The target was Drosophila melanogaster TBC1 domain family member whacked (wkd).

Target sequence: MATAPRSLDTISLCSTVSSCPDRNGFYGGFQRTDKPKEPLSKAQIIAREKKWLYMIDNWSIYMSKNYKKIRDRCRKGIPKSVRPKAWFYLSGAYLLKKKNPNVYNELLEKPGNPTTIEEIKKDKHRQFPFHEMFLDEQKVGQIELFNVLKAYSIYNPKVGFCQAQAPIAAFLLMHLPAEDAFWVFVSVCDVYLQDYFIPGLEVIQNDAGILEGLLKKTCPPVYRHLQKHKVEPLLYMTDWFLCAMTRTLPWETLLRVWDCFLAEGIRVIFKVALVIIGASLSRHKVRKTCTGLCETLAVLRSPEEHIVEEEFIINNMMRLNLRVEDFQIEHTRQKARRAKQKAQQEAESSGSGNGHRRNMPTL

Starting nanobody, numbered sequentially along the chain: QVQLVESGGGMVQPGGSLRLSCAASGFTFSSYYMSWVRRAPGKGPEWVSTISDSGDWTSYAESVEGRFTISRDNAKNTLYLQMNSLKPEDTALYYCARSDYEEWFGDFDYWGQGTQVTVSS

Computed backbone of the complex, before any changes:
Amino acid sequence: MATAPRSLDTISLCSTVSSCPDRNGFYGGFQRTDKPKEPLSKAQIIAREKKWLYMIDNWSIYMSKNYKKIRDRCRKGIPKSVRPKAWFYLSGAYLLKKKNPNVYNELLEKPGNPTTIEEIKKDKHRQFPFHEMFLDEQKVGQIELFNVLKAYSIYNPKVGFCQAQAPIAAFLLMHLPAEDAFWVFVSVCDVYLQDYFIPGLEVIQNDAGILEGLLKKTCPPVYRHLQKHKVEPLLYMTDWFLCAMTRTLPWETLLRVWDCFLAEGIRVIFKVALVIIGASLSRHKVRKTCTGLCETLAVLRSPEEHIVEEEFIINNMMRLNLRVEDFQIEHTRQKARRAKQKAQQEAESSGSGNGHRRNMPTL
Amino acid sequence: QVQLVESGGGMVQPGGSLRLSCAASGFTFSSYYMSWVRRAPGKGPEWVSTISDSGDWTSYAESVEGRFTISRDNAKNTLYLQMNSLKPEDTALYYCARSDYEEWFGDFDYWGQGTQVTVSS
């Protein structure tokens, strides 16, 4: 007699195989959602680790002549065992540390600004409150967090300390030894997020304008809804950008986004933001229930769990057809707008102090 | 039951034009973002274009931008793809696809049998 019908194991295997899309992977047509992914095999993990270690051993050649390979491997996800070393190289921190072999220890010996030190002490204990590394003031994690933030405040006194920096520093210390984490932190604050933390926050205001322009291009119905209800970008995006998503994304999604962020720069943060905004408000039915500012902000500040899942974020940021030139165009537009605003402010200041709005609509 | 039926494929010379259609049934068509996806011989699926539920937003892959135009008629539950200036590399099986969760994001949860487009002299 012929054997019984196919086993559940065979059916499960087919479903599991279909749940792991890649750049060519339209498996969603057989599955409505991605299923829990089968972990990579040990052989696959080892192969990826070997490729990463080889690339790190030849880093300057890859960065100068084959950056696309680095970027593509970051987009696939960096193997857990290699990720700390990969981040150290991706950020350029390895060069910073090599050029400054004693600077971190010298900074730790300096007293620092007393007001800044008190600000750091108040804020550091709130980082990752459910992670044992940061629960106890006497644990190495809290001591190292204080040391990294203090050292940076002395290293770049123009910035000093911004509360948004604490979650970034804490996140790095979960992966790297203190001095290495410090140099990655310097690179992130001074290069990736250049001038974000300078008092006045002018750069984040420019980037809010860029985000709005990119949203207009990528999802006009959502853009129009936000305009209609006067939902200014700074109301929802400030924490996302200043903290580099460290307070916004679930752990596994955050790791994958950072794998891309350290390779491709701030453009990744923009793309993740556009995915969150678009996915949260793209359905017409959702926009109809968001009848005003508060309702719309509530949706953006509490995105549905599936929107911030690893596979959803990574796949959809890759689908955004945004090139470096698109960001450059928006950056140029915002720079010109800001220069025009400064010229108007200076003209109005030299005229007289009156009750008129300085930002009267342009013609 | 969700059904998507593509039509309008055929053979055409390079530089020619075709218009694909996709008849949708079994769901509220006007509530969903719709896409065209193609599969060339020996290759995996390639996203071509997406249109919003109301039709007021569209997006295209770089390889087809300026040559293809996606549109929809919600009263007739029909999705369209106007393909102009066709090239041999456009030869593929073209599928109409529905977004699974998002009006413009997410994986596709349903697609049709496809309609063949062949561009050759």

All structures and binding effects described here were predicted by computation, and none was measured.

## Trial 1: Positions 57 and 104

The mutations p.Trp57Val in CDR2 and p.Trp104Thr in CDR3 replaced two large aromatic side chains with small, branched ones. The starting design had no reliable placement on the target, so neither tryptophan had identifiable partners.

With both mutations in place, the binder was predicted to bind just as poorly. It still lacked a credible pose, which left no contacts to interpret. The starting design remained the running best.

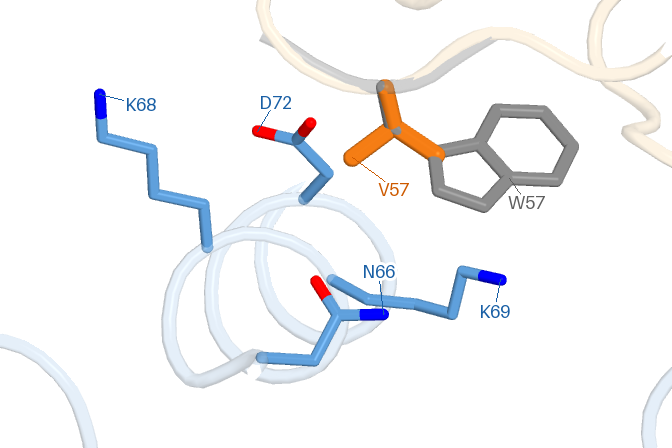
The p.Trp57Val site, with the old binder laid onto the new pose, the old side chain in gray, the new one in orange, and target Asn66, Lys68, Lys69 and Asp72 in blue. Dashes in these pictures mark polar contacts in a single prediction; only those that persist from model to model count as bonds in the text.

## Trial 2: Positions 105 and 108

In CDR3, p.Phe105Tyr added a hydroxyl to one ring, while p.Phe108Thr exchanged another for a small polar side chain. Neither phenylalanine had contacts that could be trusted.

The pair amounted to a neutral change in predicted binding. No dependable complex emerged, and neither mutation was kept.

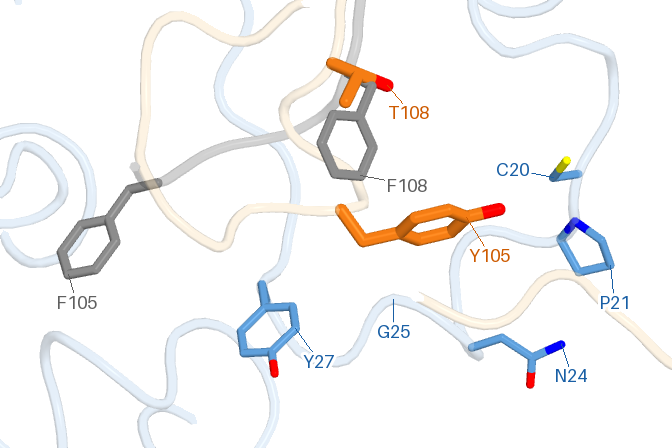
The p.Phe105Tyr and p.Phe108Thr sites with target Cys20, Pro21, Asn24 and Tyr27, the old binder overlaid on the new pose.

## Trial 3: Positions 98 and 105

The mutation p.Arg98Lys retained a positive charge at the base of CDR3, and p.Phe105Met replaced a rigid ring with a flexible hydrophobic chain. Again, the old residues had no assignable partners.

Incorporating the two was predicted to boost affinity greatly. The binder now took a defined pose, with Met105 resting against target Gly278, Ala279, Ser282 and Asn316, all in helices. Lys98 made no lasting contact with the target.

Methionine can bend to follow a helical surface lined with small residues, which may explain the gain. Lys98 could also have helped by shaping the loop, so the credit belonged to the pair. This design became the running best.

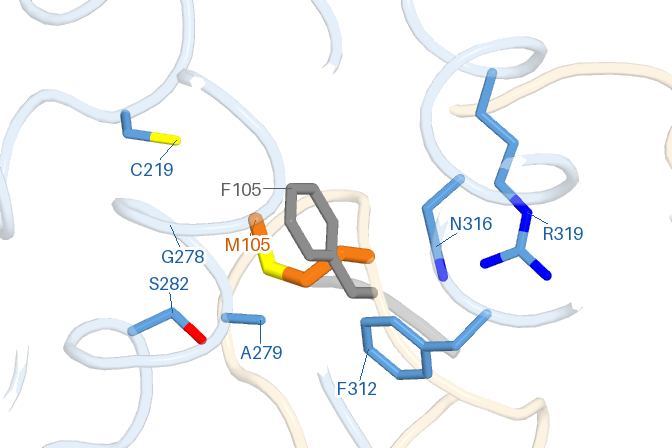
The p.Phe105Met site, with target residues including Gly278, Ala279, Ser282 and Asn316.

## Trial 4: Positions 103 and 105

Here p.Glu103Asn shortened and neutralized a CDR3 residue that lay against target Cys219, Pro221 and Ser282. Alongside it, p.Met105Phe restored the ring where methionine had met target Gly278, Ala279, Ser282 and Asn316.

Upon these mutations, the modelled complex formed far less readily, and the binder lost its defined pose. That fitted a preference for methionine at 105, although the change at 103 could also have been responsible. Both were discarded.

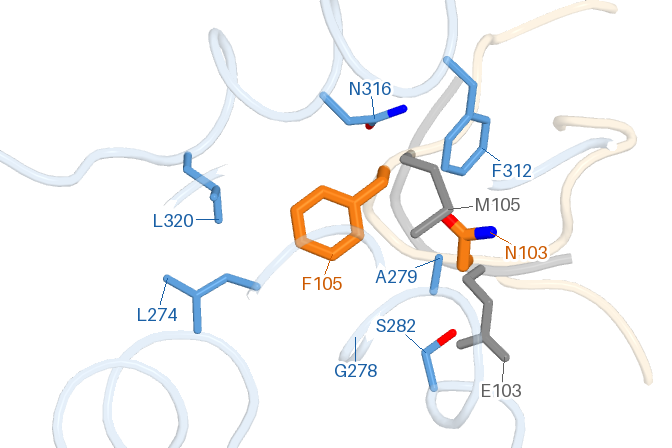
The p.Met105Phe and p.Glu103Asn sites with target Gly278, Ala279, Ser282 and Asn316, the old binder overlaid on the new pose.

## Trial 5: Positions 58 and 62

The mutation p.Thr58Glu put a negative charge at a CDR2 position with no regular target partner. In the framework, p.Glu62Asp shortened a side chain that formed a salt bridge with target Arg71 and sat near the like-charged target Asp72.

The predicted result was a large setback, with no trustworthy placement of the binder. The added charge or the shorter reach toward Arg71 might have been to blame, but this trial could not separate them. The running best stood.

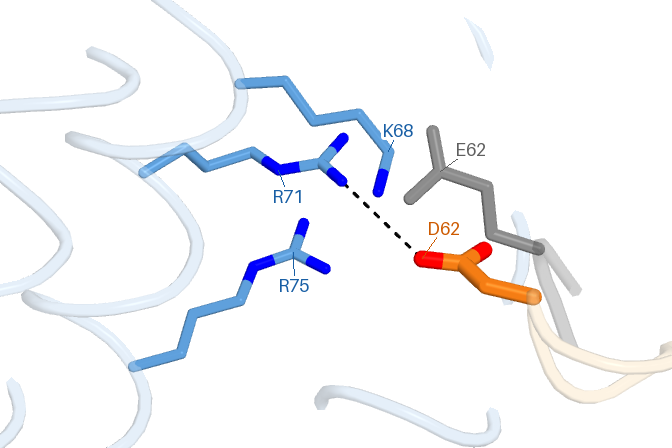
The p.Glu62Asp site with target Lys68, Arg71 and Arg75.

## Trial 6: Position 103

On its own, p.Glu103Asp removed one methylene from the side chain touching target Cys219, Pro221 and Ser282, while preserving its charge.

Incorporating it was expected to reduce affinity. Asp103 still met Cys219 and Ser282 and hydrogen-bonded to the latter, but it lost Pro221, and the pose shifted. A carboxylate held closer to the backbone may have been harder to accommodate at this uncharged patch. The mutation was dropped.

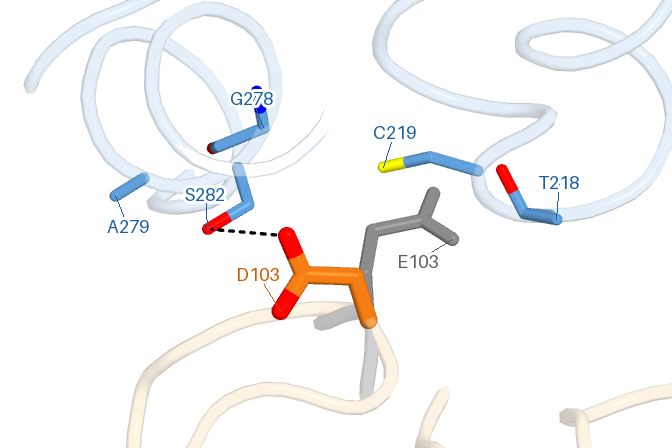
The p.Glu103Asp site with target Thr218, Cys219 and Ser282, the old binder overlaid on the new pose.

## Trial 7: Positions 103 and 108

The mutation p.Glu103His introduced a ring where glutamate had touched target Cys219, Pro221 and Ser282. Its companion, p.Phe108Gln, removed a ring that leaned on target Arg319.

After these changes, the complex was computed to form much less readily, and no convincing pose remained. Crowding at 103 and the loss of an aromatic surface against arginine were both plausible causes. Neither mutation was carried forward.

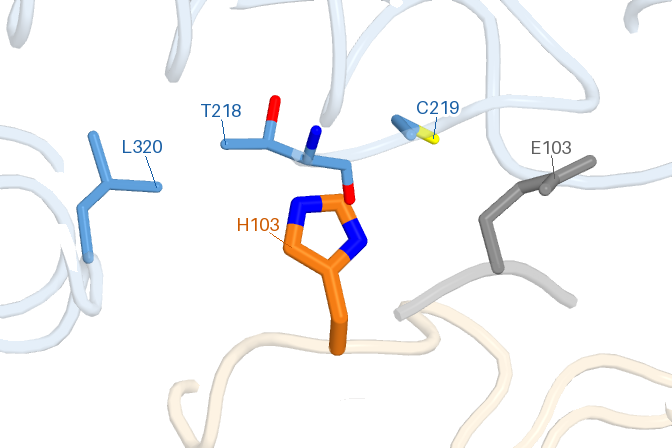
The p.Glu103His site with target Thr218, Cys219 and Leu320, the old binder overlaid on the new pose.

## Trial 8: Positions 35 and 59

Two serines were enlarged by p.Ser35His in CDR1 and p.Ser59Asn in CDR2. Ser35 had no persistent target contact, whereas Ser59 hydrogen-bonded to the backbone of target Arg319 and Asn321.

With this pair in place, the binder was predicted to bind better. Asn59 gave up the bond to Arg319, kept the one to Asn321 and also nestled against that loop residue. His35 found no steady partner.

The larger amide may have fitted the target loop more closely, though an indirect effect of His35 remained possible. Both mutations joined the running best.

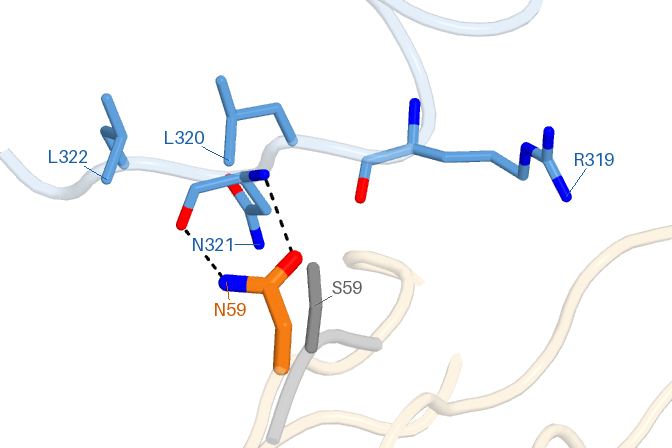
The p.Ser59Asn site with target Arg319, Leu320, Asn321 and Leu322.

## Trial 9: Position 62

This time p.Glu62Asp came alone, shortening the framework residue that paired with target Arg71.

In the prediction, it was a setback. Asp62 nevertheless kept the salt bridge and added a hydrogen bond to target Asn321. Binder Asn59 and the Tyr60 backbone gained hydrogen bonds to target Arg323, while binder Glu65 settled against Arg323 and lost its bond to Asn321.

The shorter acid may have drawn this polar network into a less favorable arrangement, although the new contacts alone would not have suggested a decline. The running best kept Glu62.

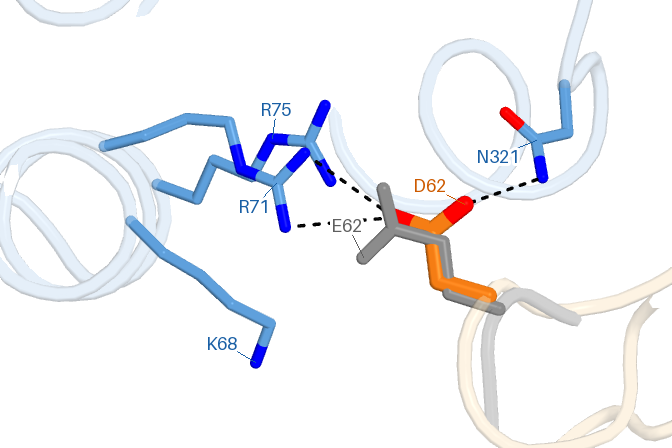
The p.Glu62Asp site with target Lys68, Arg71, Arg75 and Asn321.

## Trial 10: Positions 11 and 50

The conservative mutations p.Met11Leu in the framework and p.Thr50Ser in CDR2 altered residues that did not consistently touch the target.

Incorporating them lowered the predicted affinity. Neither new residue engaged the target, and binder Glu65 gained packing against target Arg323. These contacts did not explain the result, and the pair was set aside.

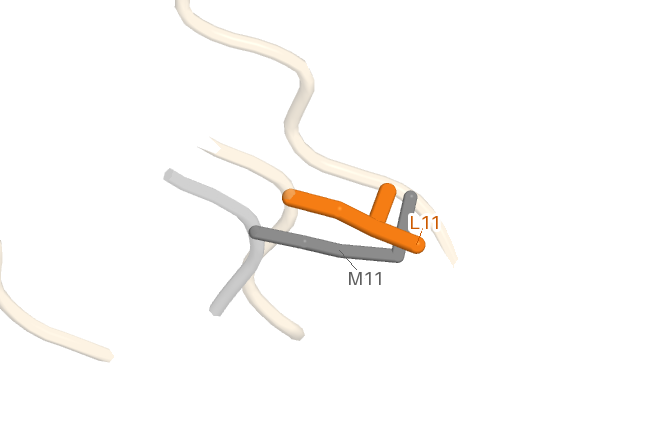
The p.Met11Leu site, with no target residue near enough to be drawn.

## Trial 11: Positions 100 and 104

In CDR3, p.Asp100Glu lengthened a residue that only grazed target Arg283. With it, p.Trp104Phe shrank an aromatic side chain that contacted target Thr218, Cys219, Leu274, Val275, Asn316 and Leu320.

Upon these mutations, the modelled complex formed less readily. Glu100 still only brushed Arg283, while Phe104 lay against target Val275, Gly278, Ala279, Ser282, Phe312 and Asn316 in a shifted pose. Binder Trp57 lost target Lys217, Thr218 and Leu320, and binder Pro41, Gly42 and Lys43 picked up contacts with the target's N-terminus.

Phenylalanine was probably too small to span the surface covered by the indole, although its effect was not isolated. The running best was unchanged.

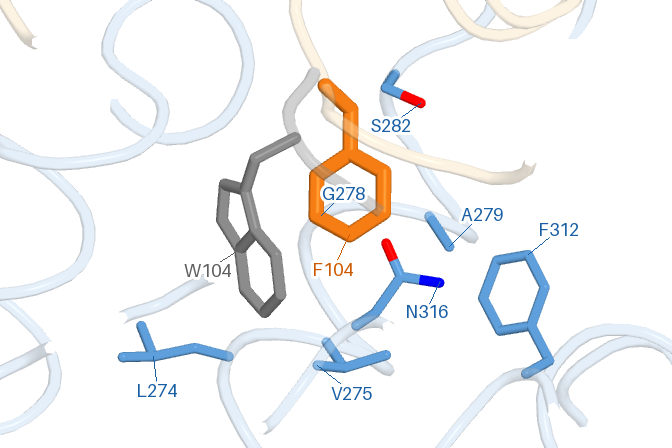
The p.Trp104Phe site with target Leu274, Val275, Phe312 and Asn316, the old binder overlaid on the new pose.

## Trial 12: Position 103

The mutation p.Glu103Gly removed the side chain that rested on target Cys219, Pro221 and Ser282. In the running best, the Glu103 backbone also hydrogen-bonded to Ser282.

The computed outcome was a large improvement. Gly103 made only glancing contact with Cys219 and Ser282, and binder Trp104 lost Cys219, but neighboring Glu102 gained a backbone-to-backbone hydrogen bond with target Ser282.

Glycine adds no bulk and permits backbone angles that other residues disfavor, so it may have let CDR3 settle against the helix. That reading also fitted the poorer designs with aspartate, asparagine or histidine here, though the latter two carried other mutations. Gly103 entered the running best.

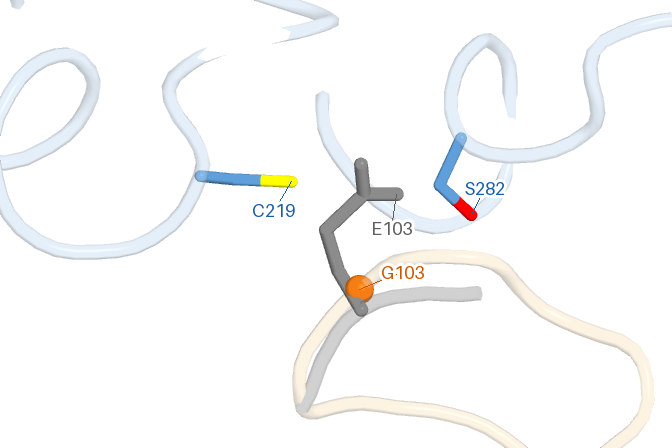
The p.Glu103Gly site with target Cys219 and Ser282, the old binder overlaid on the new pose.

## Trial 13: Positions 56, 59 and 62

This trial combined p.Asp56Gly, p.Asn59Ser and p.Glu62Asp. Asp56 in CDR2 had no stable target partner, Asn59 touched target Asn321 and bonded to its backbone, and Glu62 paired with target Arg71.

With all three in place, the binder was expected to bind worse. Gly56 made no regular contact, and Asp62 retained the salt bridge. Ser59 bonded to the backbone of target Arg319 and Asn321 but lacked asparagine's packing. The decline agreed with trials 8 and 9, without singling out one cause. None of the three was retained.

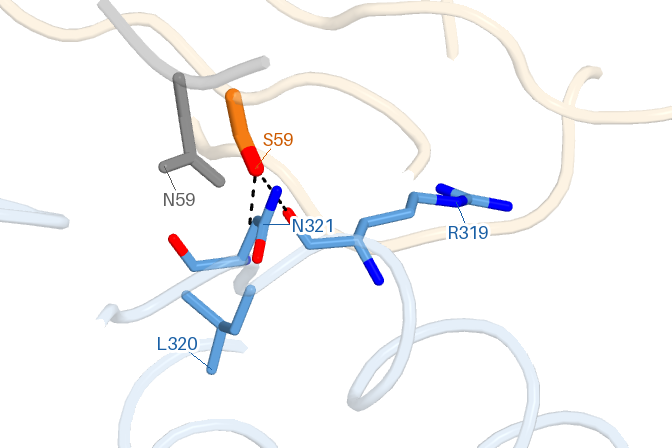
The p.Asn59Ser site with target Arg319, Leu320 and Asn321.

## Trial 14: Positions 33, 106 and 107

In CDR1, p.Tyr33Leu replaced a residue that hydrogen-bonded to the backbone of target Thr218. In CDR3, p.Gly106Glu added a side chain where the binder's backbone bonded to target Asn316 and Arg319, and p.Asp107Tyr enlarged a residue lying against target Phe312.

Incorporating the three was predicted to reduce affinity sharply, and the binder could no longer be placed reliably. Extra bulk may have blocked the close approach of CDR3, and leucine could not supply tyrosine's hydrogen bond, but the individual effects were unresolved. All three were rejected.

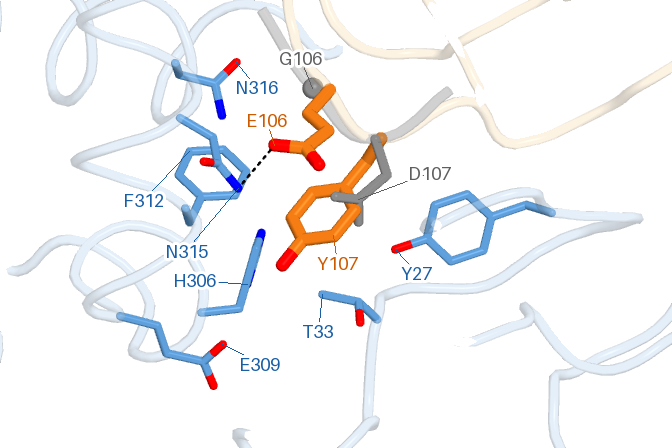
The p.Asp107Tyr and p.Gly106Glu sites, with target residues including His306, Glu309, Phe312 and Asn316.

## What the predictions favored

The best design overall came from trial 12 and carried p.Ser35His, p.Ser59Asn, p.Arg98Lys, p.Glu103Gly and p.Phe105Met. It had a confidently modelled interface and far better predicted binding than the start.

Final sequence: QVQLVESGGGMVQPGGSLRLSCAASGFTFSSYYMHWVRRAPGKGPEWVSTISDSGDWTNYAESVEGRFTISRDNAKNTLYLQMNSLKPEDTALYYCAKSDYEGWMGDFDYWGQGTQVTVSS

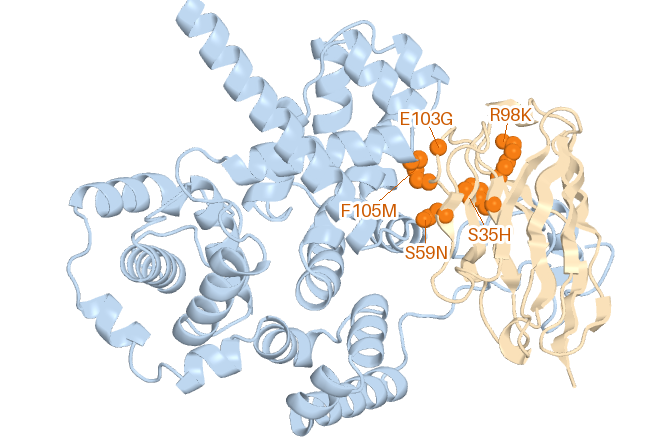
The whole final complex, with the target in pale blue, the binder in pale orange and side chains that differ from the start as orange spheres.

CDR3 carried much of the interface. The predictions favored a large aromatic at binder position 104, where tryptophan reached target Thr218, Leu274, Val275, Asn316 and Leu320, and flexible methionine at 105 against target Gly278, Ala279 and Asn316. Glycines flanked this pair, with Gly103 giving the only gain traced to a single mutation and the Gly106 backbone bonding to target Asn316 and Arg319. Binder Asp107 and Phe108 rested on target Phe312 and Arg319, respectively. Binder Tyr101 hydrogen-bonded to target His306, and binder Glu102 formed a salt bridge with target Arg287, though neither was varied.

Outside CDR3, the favored design held the aromatics Tyr33 and Trp57 against target Thr218, and Trp47 against target Arg319 and Asn321. Binder Asn59, the Tyr60 backbone and Glu65 supplied hydrogen bonds to target Asn321, while the long acids Glu62 and Glu65 paired with target Arg71 and Arg323, respectively.

The predictions disfavored aspartate at binder positions 62 and 103. Less certainly, because the mutations came in combination, they argued against a ring at 105, a smaller aromatic at 104, added bulk at 106 and 107, and removal of the rings at 33 and 108.